Client: The target is a PAS domain-containing protein from Pseudomonadaceae: MDAIKQTLAILYTDSTGVITEVSSTLCLMLAYNARQLCGYHCSQLLVRGEEKATFRNLLGNFPITEKRQGYVQAVRGDSSLIWLDVTCIPLISLEGSHHKTLSIIKDGTSFMKQHRQLQNFMRANLDKL

The starting binder is this nanobody: QVQLQESGGGLVQAGGSLRLSCAVSGITISRNSMYWYRQAPGKQRELVAIINVYNRKVYADSAKGRFTISRDNTKNTVYLQMDNLKPEDTAVYYCNALHGSESYWGQGTQVTVSS

The two are predicted to dock like this:
């Protein structure tokens, strides 16, 4: 577990979506420290944009009951924007009484750049979501 | 029970300034990301500014250098200072809050910039 946390950009949330733990790699990626991130709902890092269906599919209705994957935009600690490739995995304790979510996060900027270039006409300008 | 109420809109001449306010009840703005959007007649609603829970601010290209988002946590109120206004800024301005996975909207305030 500790070696995975040191290698991967990950976060954990409780059953309501509040961040309880973040890896150092994620902190570097987002330019925040763990004290800043923990205690807030994970959606608070994100930009609510025109990707409403993706936003709801990825972040709606905690606790999650099945794996989710999607691309979302986030505001980094230096006020720059970054696209994230997010995979959320539900974790249920052996007793069934605790429900956590593990999120594995990758930089999605290159992918979303190419995707947005293809769809740029439909969006008129960045003024979105 | 979450309520957002915008105020401060009105008619202003090009080059002028306005300050919009969004009074929030039912949630604490210090723990929730806050947004300003606008919608001009016949256009889609567009993002203008963000202030997240970590006080990081992001602006649409059309707003950079002219608009400033801020908040007063003691009054639970978000502001949009709009300077050097242009006729293209004419729109209904909406305050938006993200709480958990849910999004809450005010009713909007009209801003009209005459040439």
């Amino acid at each position: 577990m500790d070696a995975i946390k040191q290698t991967l950009a990950i976060l954990y949330t409780d059953s309501t979506g509040v961040i309880t733990e973040v890896s150092s790699t994620l902190c570097l990626m987002l330019a925040y420290n763990a004290r800043q991130l923990c205690g807030y709902h994970c959606s608070q890092l994100l930009v609510r944009g025109e990707e409403k269906a993706t936003f709801r599919n990825l972040l709606g209705n905690f606790p999650i009951t099945e794996k989710r994957q999607g691309y979302v935009q986030a505001v980094r600690g230096d006020s720059s924007l970054i696209w994230l490739d997010v995979t959320c995995i539900p974790l249920i304790s052996l007793e069934g009484s605790h429900h956590k979510t593990l999120s594995i996060i990758k930089d999605g900027t290159s992918f979303m750049k190419q995707h947005r270039q293809l769809q740029n006409f439909m969006r008129a300008n960045l003024d979105k979501l | 029970q979450v309520q957002l109420q915008e105020s401060g809109g009105g008619l202003v001449q090009a080059g002028g300034s306005l300050r919009l306010s969004c009074a929030v009840s039912g949630i604490t703005i210090s723990r929730n990301s806050m947004y300003w959007y606008r919608q001009a007649p016949g256009k889609q609603r567009e993002l203008v500014a963000i202030i997240n829970v970590y006080n990081r601010k992001v602006y649409a290209d059309s707003a950079k250098g002219r608009f400033t988002i801020s908040r007063d946590n003691t009054k639970n109120t978000v502001y949009l200072q709009m300077d050097n206004l242009k006729p293209e800024d004419t729109a209904v301005y909406y305050c938006n809050a993200l709480h958990g996975s849910e999004s809450y909207w005010g009713q909007g305030t009209q801003v009209t910039v005459s040439s």

Consultant: Every structure and outcome here is a computer prediction, not a measurement.

Client: What happens with the binder replacements Ser30 to Trp and Asn32 to Tyr?

Consultant: Computed binding goes far down. Originally, Ser30 in CDR1 has no stable contact and Asn32 only grazes target Gln44. The variant cannot be placed reliably, so contacts don't explain the drop. The starting design remains the current lead.

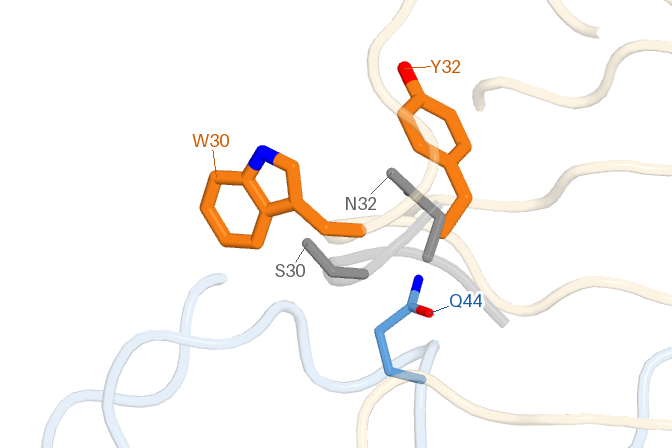
Ser30 to Trp and Asn32 to Tyr with target Gln44, showing old side chains in gray, new ones in orange and target residues in blue. In every panel, a dashed line is a polar contact in that particular model; the text goes by what most predictions agree on, which may be fewer bonds.

Client: What about Tyr35 to Trp, Val53 to Ile and Tyr54 to Trp?

Consultant: That design ranks better and becomes the current lead. Tyr35 hydrogen-bonds to the target backbone at Leu46 and Arg48; Trp35 bonds at Val47 instead and lies against Val47, Arg48 and Gly49. Ile53 keeps valine's contacts with target Tyr40 and Gln44. Trp54 retains the target patch of Tyr32, Gln36, Leu37, Tyr40 and Leu45, adding Gln44 and a bond to Gln36's backbone. Broader rings may cover these surfaces better, though no replacement earns the credit alone.

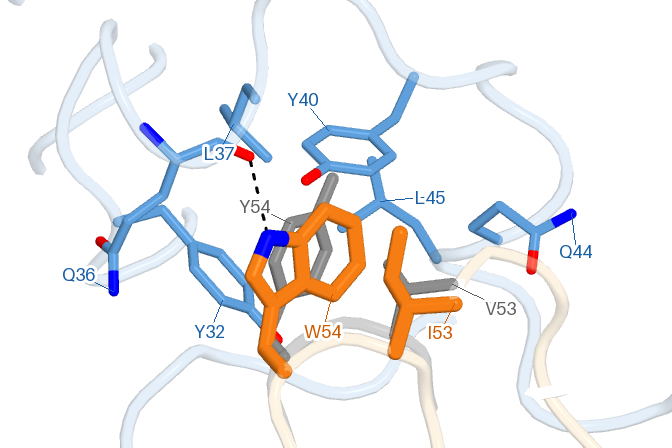
Tyr54 to Trp and Val53 to Ile, with target Tyr32, Gln36, Tyr40 and Gln44.

Client: And Ser33 to Trp with Ser101 to Tyr?

Consultant: The pair is predicted to be very damaging. In the current lead, Ser33 hydrogen-bonds with both backbone and side chain of target Gln44, while Ser101 skims target His41, Phe55 and Arg56. No dependable pose emerges, but tryptophan may be too bulky for serine's close polar fit at 33.

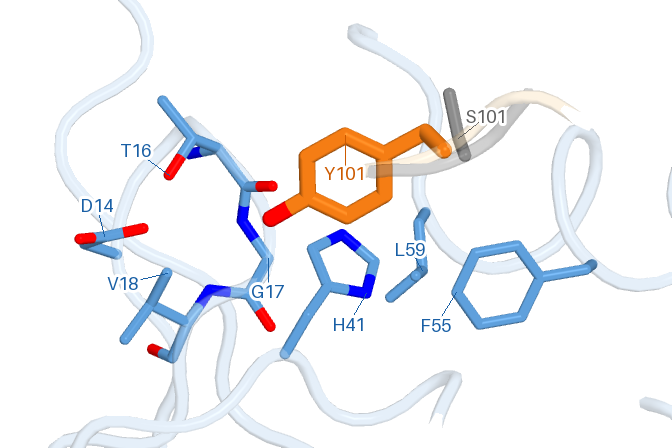
Ser101 to Tyr laid onto the earlier pose, with target Thr16, His41, Phe55 and Leu59.

Client: How do Asn32 to Thr and Leu98 to Met fare?

Consultant: They are predicted to be tolerated, without gain, so neither is kept. Thr32 brushes target Gln44 just as asparagine does. Met98 loses leucine's contact with target Ser43 but still touches Gly49 and bonds to Gln44 through its own backbone, which may explain the small effect.

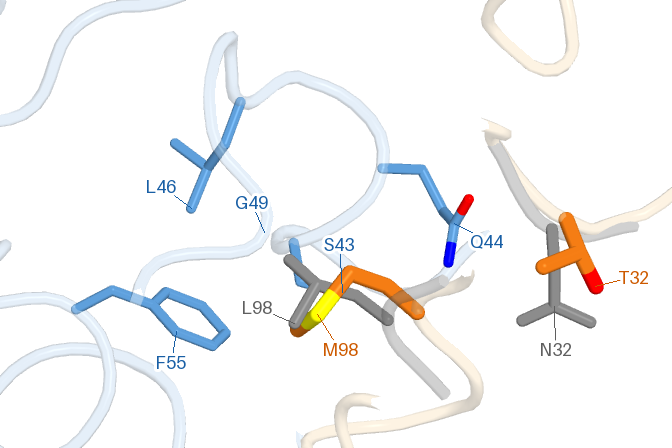
Leu98 to Met and Asn32 to Thr, with target Ser43, Gln44 and Gly49.

Client: What of Trp54 to Tyr, Lys57 to Asn and Ser103 to Lys?

Consultant: This design ranks far worse. Tyr54 holds target Tyr32 and Gln36 but loses Leu37, Tyr40, Gln44 and Leu45. Position 57 hardly meets target Ser79 either way, and Lys103 trades serine's bond to the target's Gly49 backbone for contact with Phe55. Reduced coverage at 54 is a plausible cause, but isn't isolated.

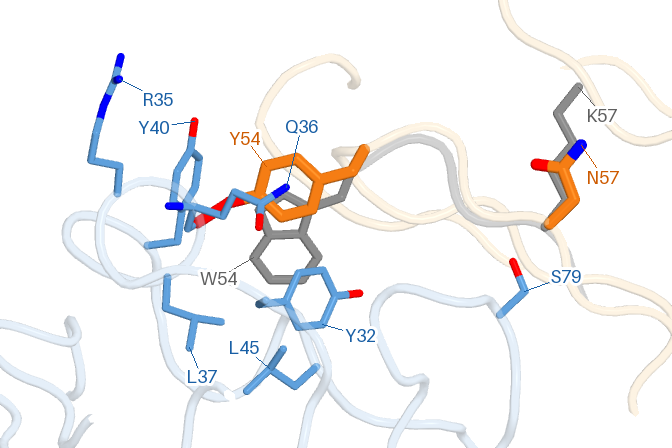
Trp54 to Tyr and Lys57 to Asn, with target Tyr32, Gln36, Leu37 and Ser79.

Client: Suppose we take Ile53 to Leu and Leu98 to Phe?

Consultant: Computed binding stays about level, and the current lead stands. Leu53 meets the same target residues as isoleucine. Phe98 adds target His41, but binder Tyr37 and Gly100 lose hydrogen bonds while Asn32 and Ser101 gain them, so the changes may cancel.

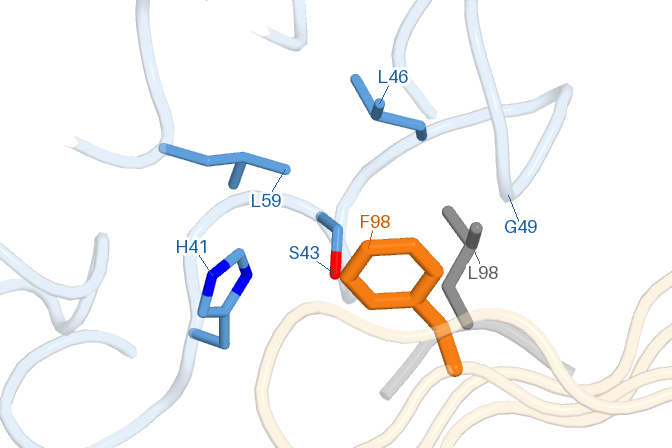
Leu98 to Phe, with target His41, Ser43 and Gly49.

Client: How about Arg56 to Tyr and Gly100 to Tyr?

Consultant: It comes out behind in the prediction. Tyr56 keeps arginine's bond to the target's Gly77 backbone and adds Tyr32, Asp78 and Ser79. Tyr100 covers target Thr16, Val18 and His41, but lacks glycine's backbone bond to His41. Binder Tyr37 also loses its bond to target Gly49, and binder Trp54 its contact with Tyr40. Those losses may outweigh the added packing.

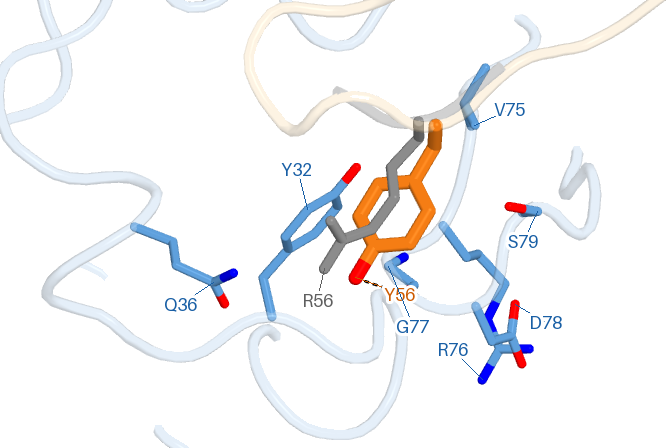
Arg56 to Tyr, with target Tyr32, Gly77, Asp78 and Ser79.

Client: And Ser33 to Arg, Asn52 to Gln and Gly100 to Val?

Consultant: Computed binding goes down sharply. Arg33 still bonds to target Gln44, but Gln52 loses asparagine's bond to target Tyr32. Val100 touches target His41 and Phe55 without glycine's backbone bonds to His41 and Ser43. The binder shifts, and its Trp35 leaves target Val47 and Gly49, perhaps because the larger side chains don't fit the earlier pose.

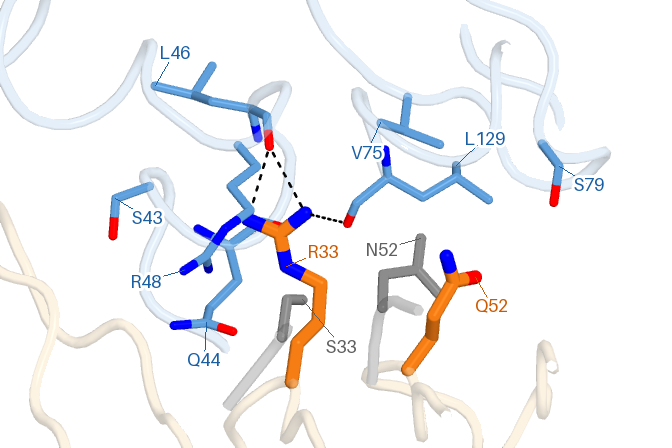
Ser33 to Arg and Asn52 to Gln, with target Gln44, Leu46 and Val75.

Client: What do Gly100 to Phe and Ser101 to Trp do?

Consultant: Together they are predicted to be advantageous, and both enter the current lead. Phe100 rests on target Thr16, Val18 and His41, keeping the backbone bond to Ser43. Where serine scarcely reaches, Trp101 meets target His41, Cys42, Ser43, Phe55, Arg56 and Leu59, with hydrogen bonds to Thr16 and Lys52. These CDR3 rings probably bury a partly hydrophobic surface that the small residues leave open.

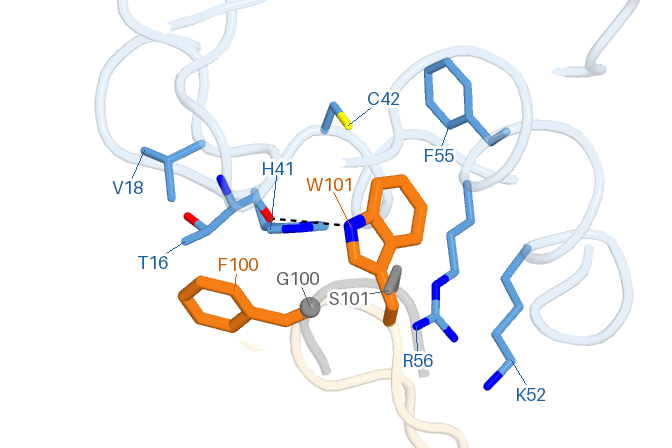
Gly100 to Phe and Ser101 to Trp, with target Thr16, Val18, His41 and Phe55.

Client: What follows from Ser33 to Val and Trp54 to Met?

Consultant: The design falls far behind in the prediction. Valine has no hydroxyl, so position 33 loses its side-chain bonds to target Gln44, although its backbone bond survives. Met54 touches only target Tyr32 and Gln36, without tryptophan's hydrogen bond. Either loss could be responsible.

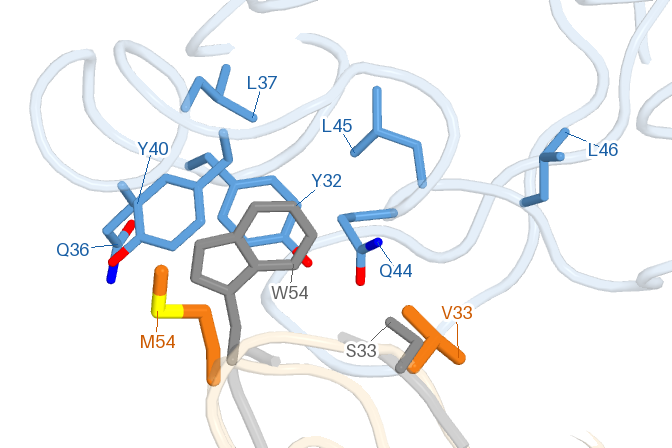
Trp54 to Met and Ser33 to Val, with target Tyr32, Gln36 and Gln44.

Client: And Leu98 to Trp with Trp101 to Ile?

Consultant: That ranks far worse. Trp98 reaches target Arg48, Lys52 and Phe55 but gives up the backbone bond to Gln44. Ile101 touches just target Arg56 and Gly60, abandoning most of tryptophan's patch. Binder Ser33 and Trp35 also lose bonds to the target backbone, suggesting the disruption spreads into CDR1.

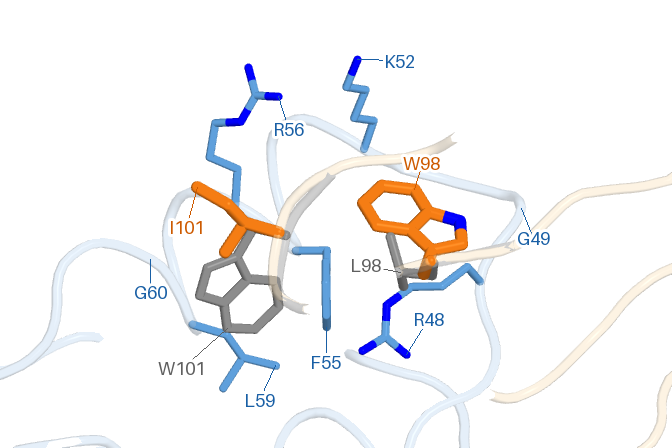
Trp101 to Ile and Leu98 to Trp, the old binder laid onto the new pose, with target Arg48, Lys52, Phe55 and Arg56.

Client: How do Ser33 to Thr and Lys57 to Thr compare?

Consultant: They rank about level with the current lead and aren't carried forward. Threonine has a hydroxyl too, and Thr33 reproduces serine's bonds to target Gln44. Position 57 stays at the fringe, just brushing target Ser79.

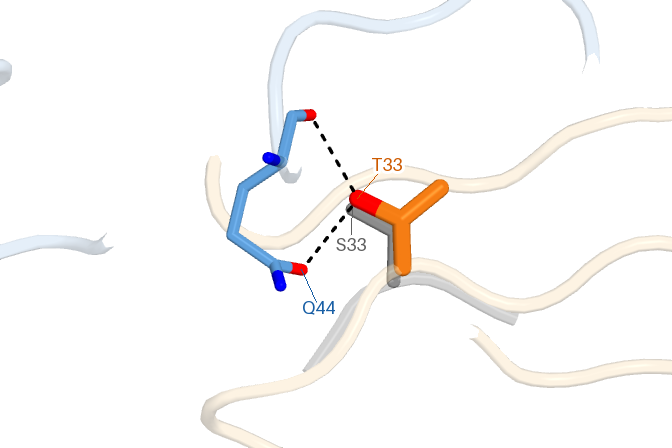
Ser33 to Thr, with target Gln44.

Client: What about Asn52 to Leu and Trp54 to Leu?

Consultant: Computed binding goes a long way down. Leu52 exchanges the bond to target Tyr32 for contact with Leu45 and Val75. Leu54 keeps only target Tyr32 and Gln36, with no hydrogen bond, and binder Trp101 loses its bond to Lys52. A new salt bridge from binder Glu102 to target Arg56 apparently cannot compensate.

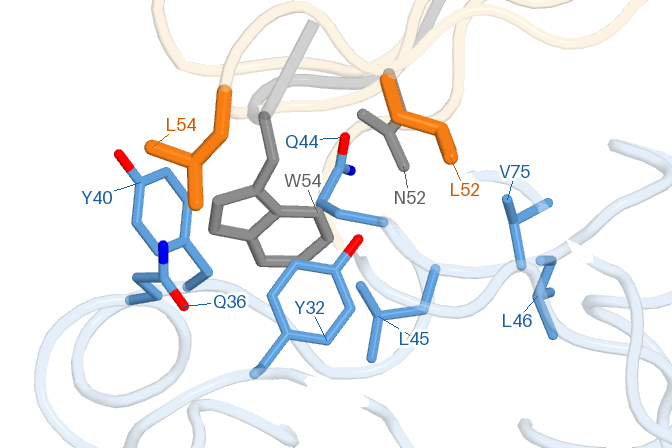
Trp54 to Leu and Asn52 to Leu, with target Tyr32, Gln36, Leu45 and Val75.

Client: And Trp54 to Lys with Trp101 to Asn?

Consultant: These are predicted to be severely damaging. The variant's placement is too uncertain to read contacts from. Both replacements swap a broad ring for a polar side chain, presumably sacrificing packing around target Tyr32 and Phe55 at once.

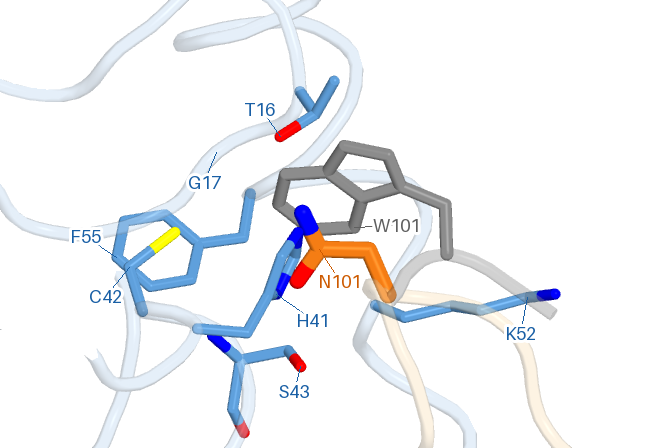
Trp101 to Asn laid onto the earlier pose, with target Thr16, His41, Lys52 and Phe55.

Client: What happens with Ser33 to Thr and Asn52 to Ala?

Consultant: Computed binding goes up, making this the current lead. Thr33 still bonds with target Gln44, though no longer side chain to side chain. Ala52 drops the bond to target Tyr32 and touches Val75, while binder Ile53 now lies against that tyrosine and bonds to it through its backbone. Since Thr33 is neutral alongside Thr57, alanine is the likelier contributor, perhaps by making room.

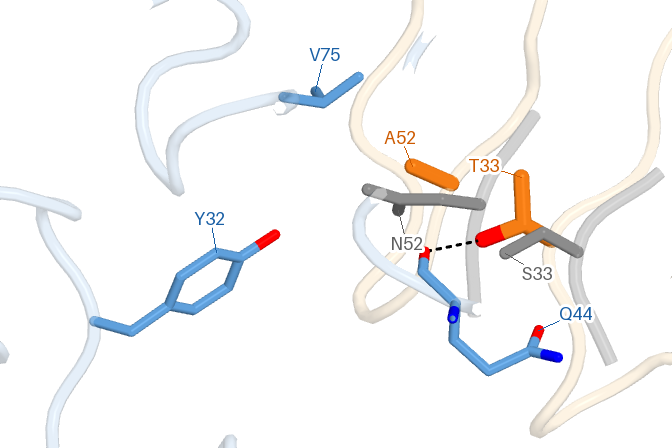
Ser33 to Thr and Asn52 to Ala, with target Tyr32, Gln44 and Val75.

Client: How do Ile50 to Phe and Arg56 to Lys fare?

Consultant: They come out far behind in the prediction. Phe50 keeps target Val47 and adds Val75; Lys56 keeps the bond to target Gly77 but loses Ser79. Binder Trp35 loses target Leu46, and binder Tyr37 its bond to Gly49. The ring may crowd its neighbors, but these modest changes don't clearly explain so large a drop.

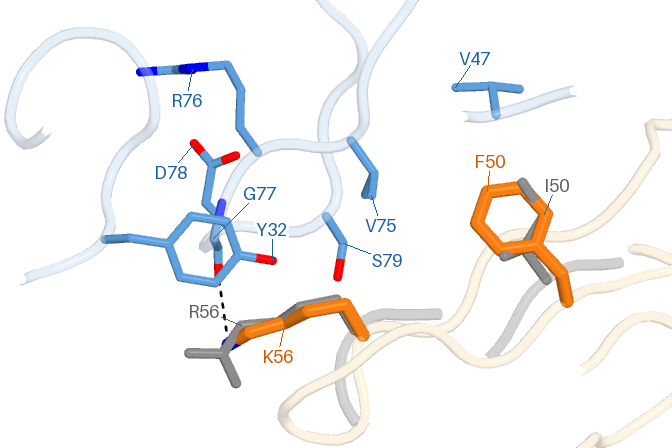
Arg56 to Lys and Ile50 to Phe, with target Val47, Val75, Gly77 and Ser79.

Client: Which design is best overall?

Consultant: The current lead, which ranks far better than the start and has a confidently predicted interface. It carries Ser33 to Thr, Tyr35 to Trp, Asn52 to Ala, Val53 to Ile, Tyr54 to Trp, Gly100 to Phe and Ser101 to Trp: QVQLQESGGGLVQAGGSLRLSCAVSGITISRNTMWWYRQAPGKQRELVAIIAIWNRKVYADSAKGRFTISRDNTKNTVYLQMDNLKPEDTAVYYCNALHFWESYWGQGTQVTVSS

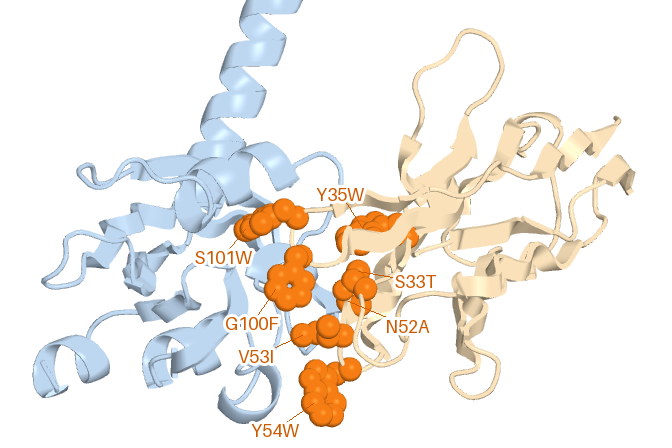
The whole final complex, target pale blue and binder pale orange, with side chains that differ from the start as orange spheres.

Client: What does this target want from a binder?

Consultant: The predictions favor broad aromatics on separate target patches: Trp35 along Leu46, Val47 and Gly49; Trp54 against Tyr32, Gln36 and Tyr40; and Phe100 with Trp101 around Thr16, His41 and Phe55. Between them, they favor a small hydroxyl residue at binder position 33 and a backbone bond from 98, both holding target Gln44. Leucine, methionine or phenylalanine is tolerated at 98, alanine appears to suit 52, and an aliphatic residue suits 53.

Because the replacements come in groups, individual blame is uncertain. Still, the predictions argue against removing the binder's Trp54 or Trp101, putting bulky or hydroxyl-free residues at 33, placing glutamine or leucine at 52 or tryptophan at 98, and disturbing Ile50 and Arg56.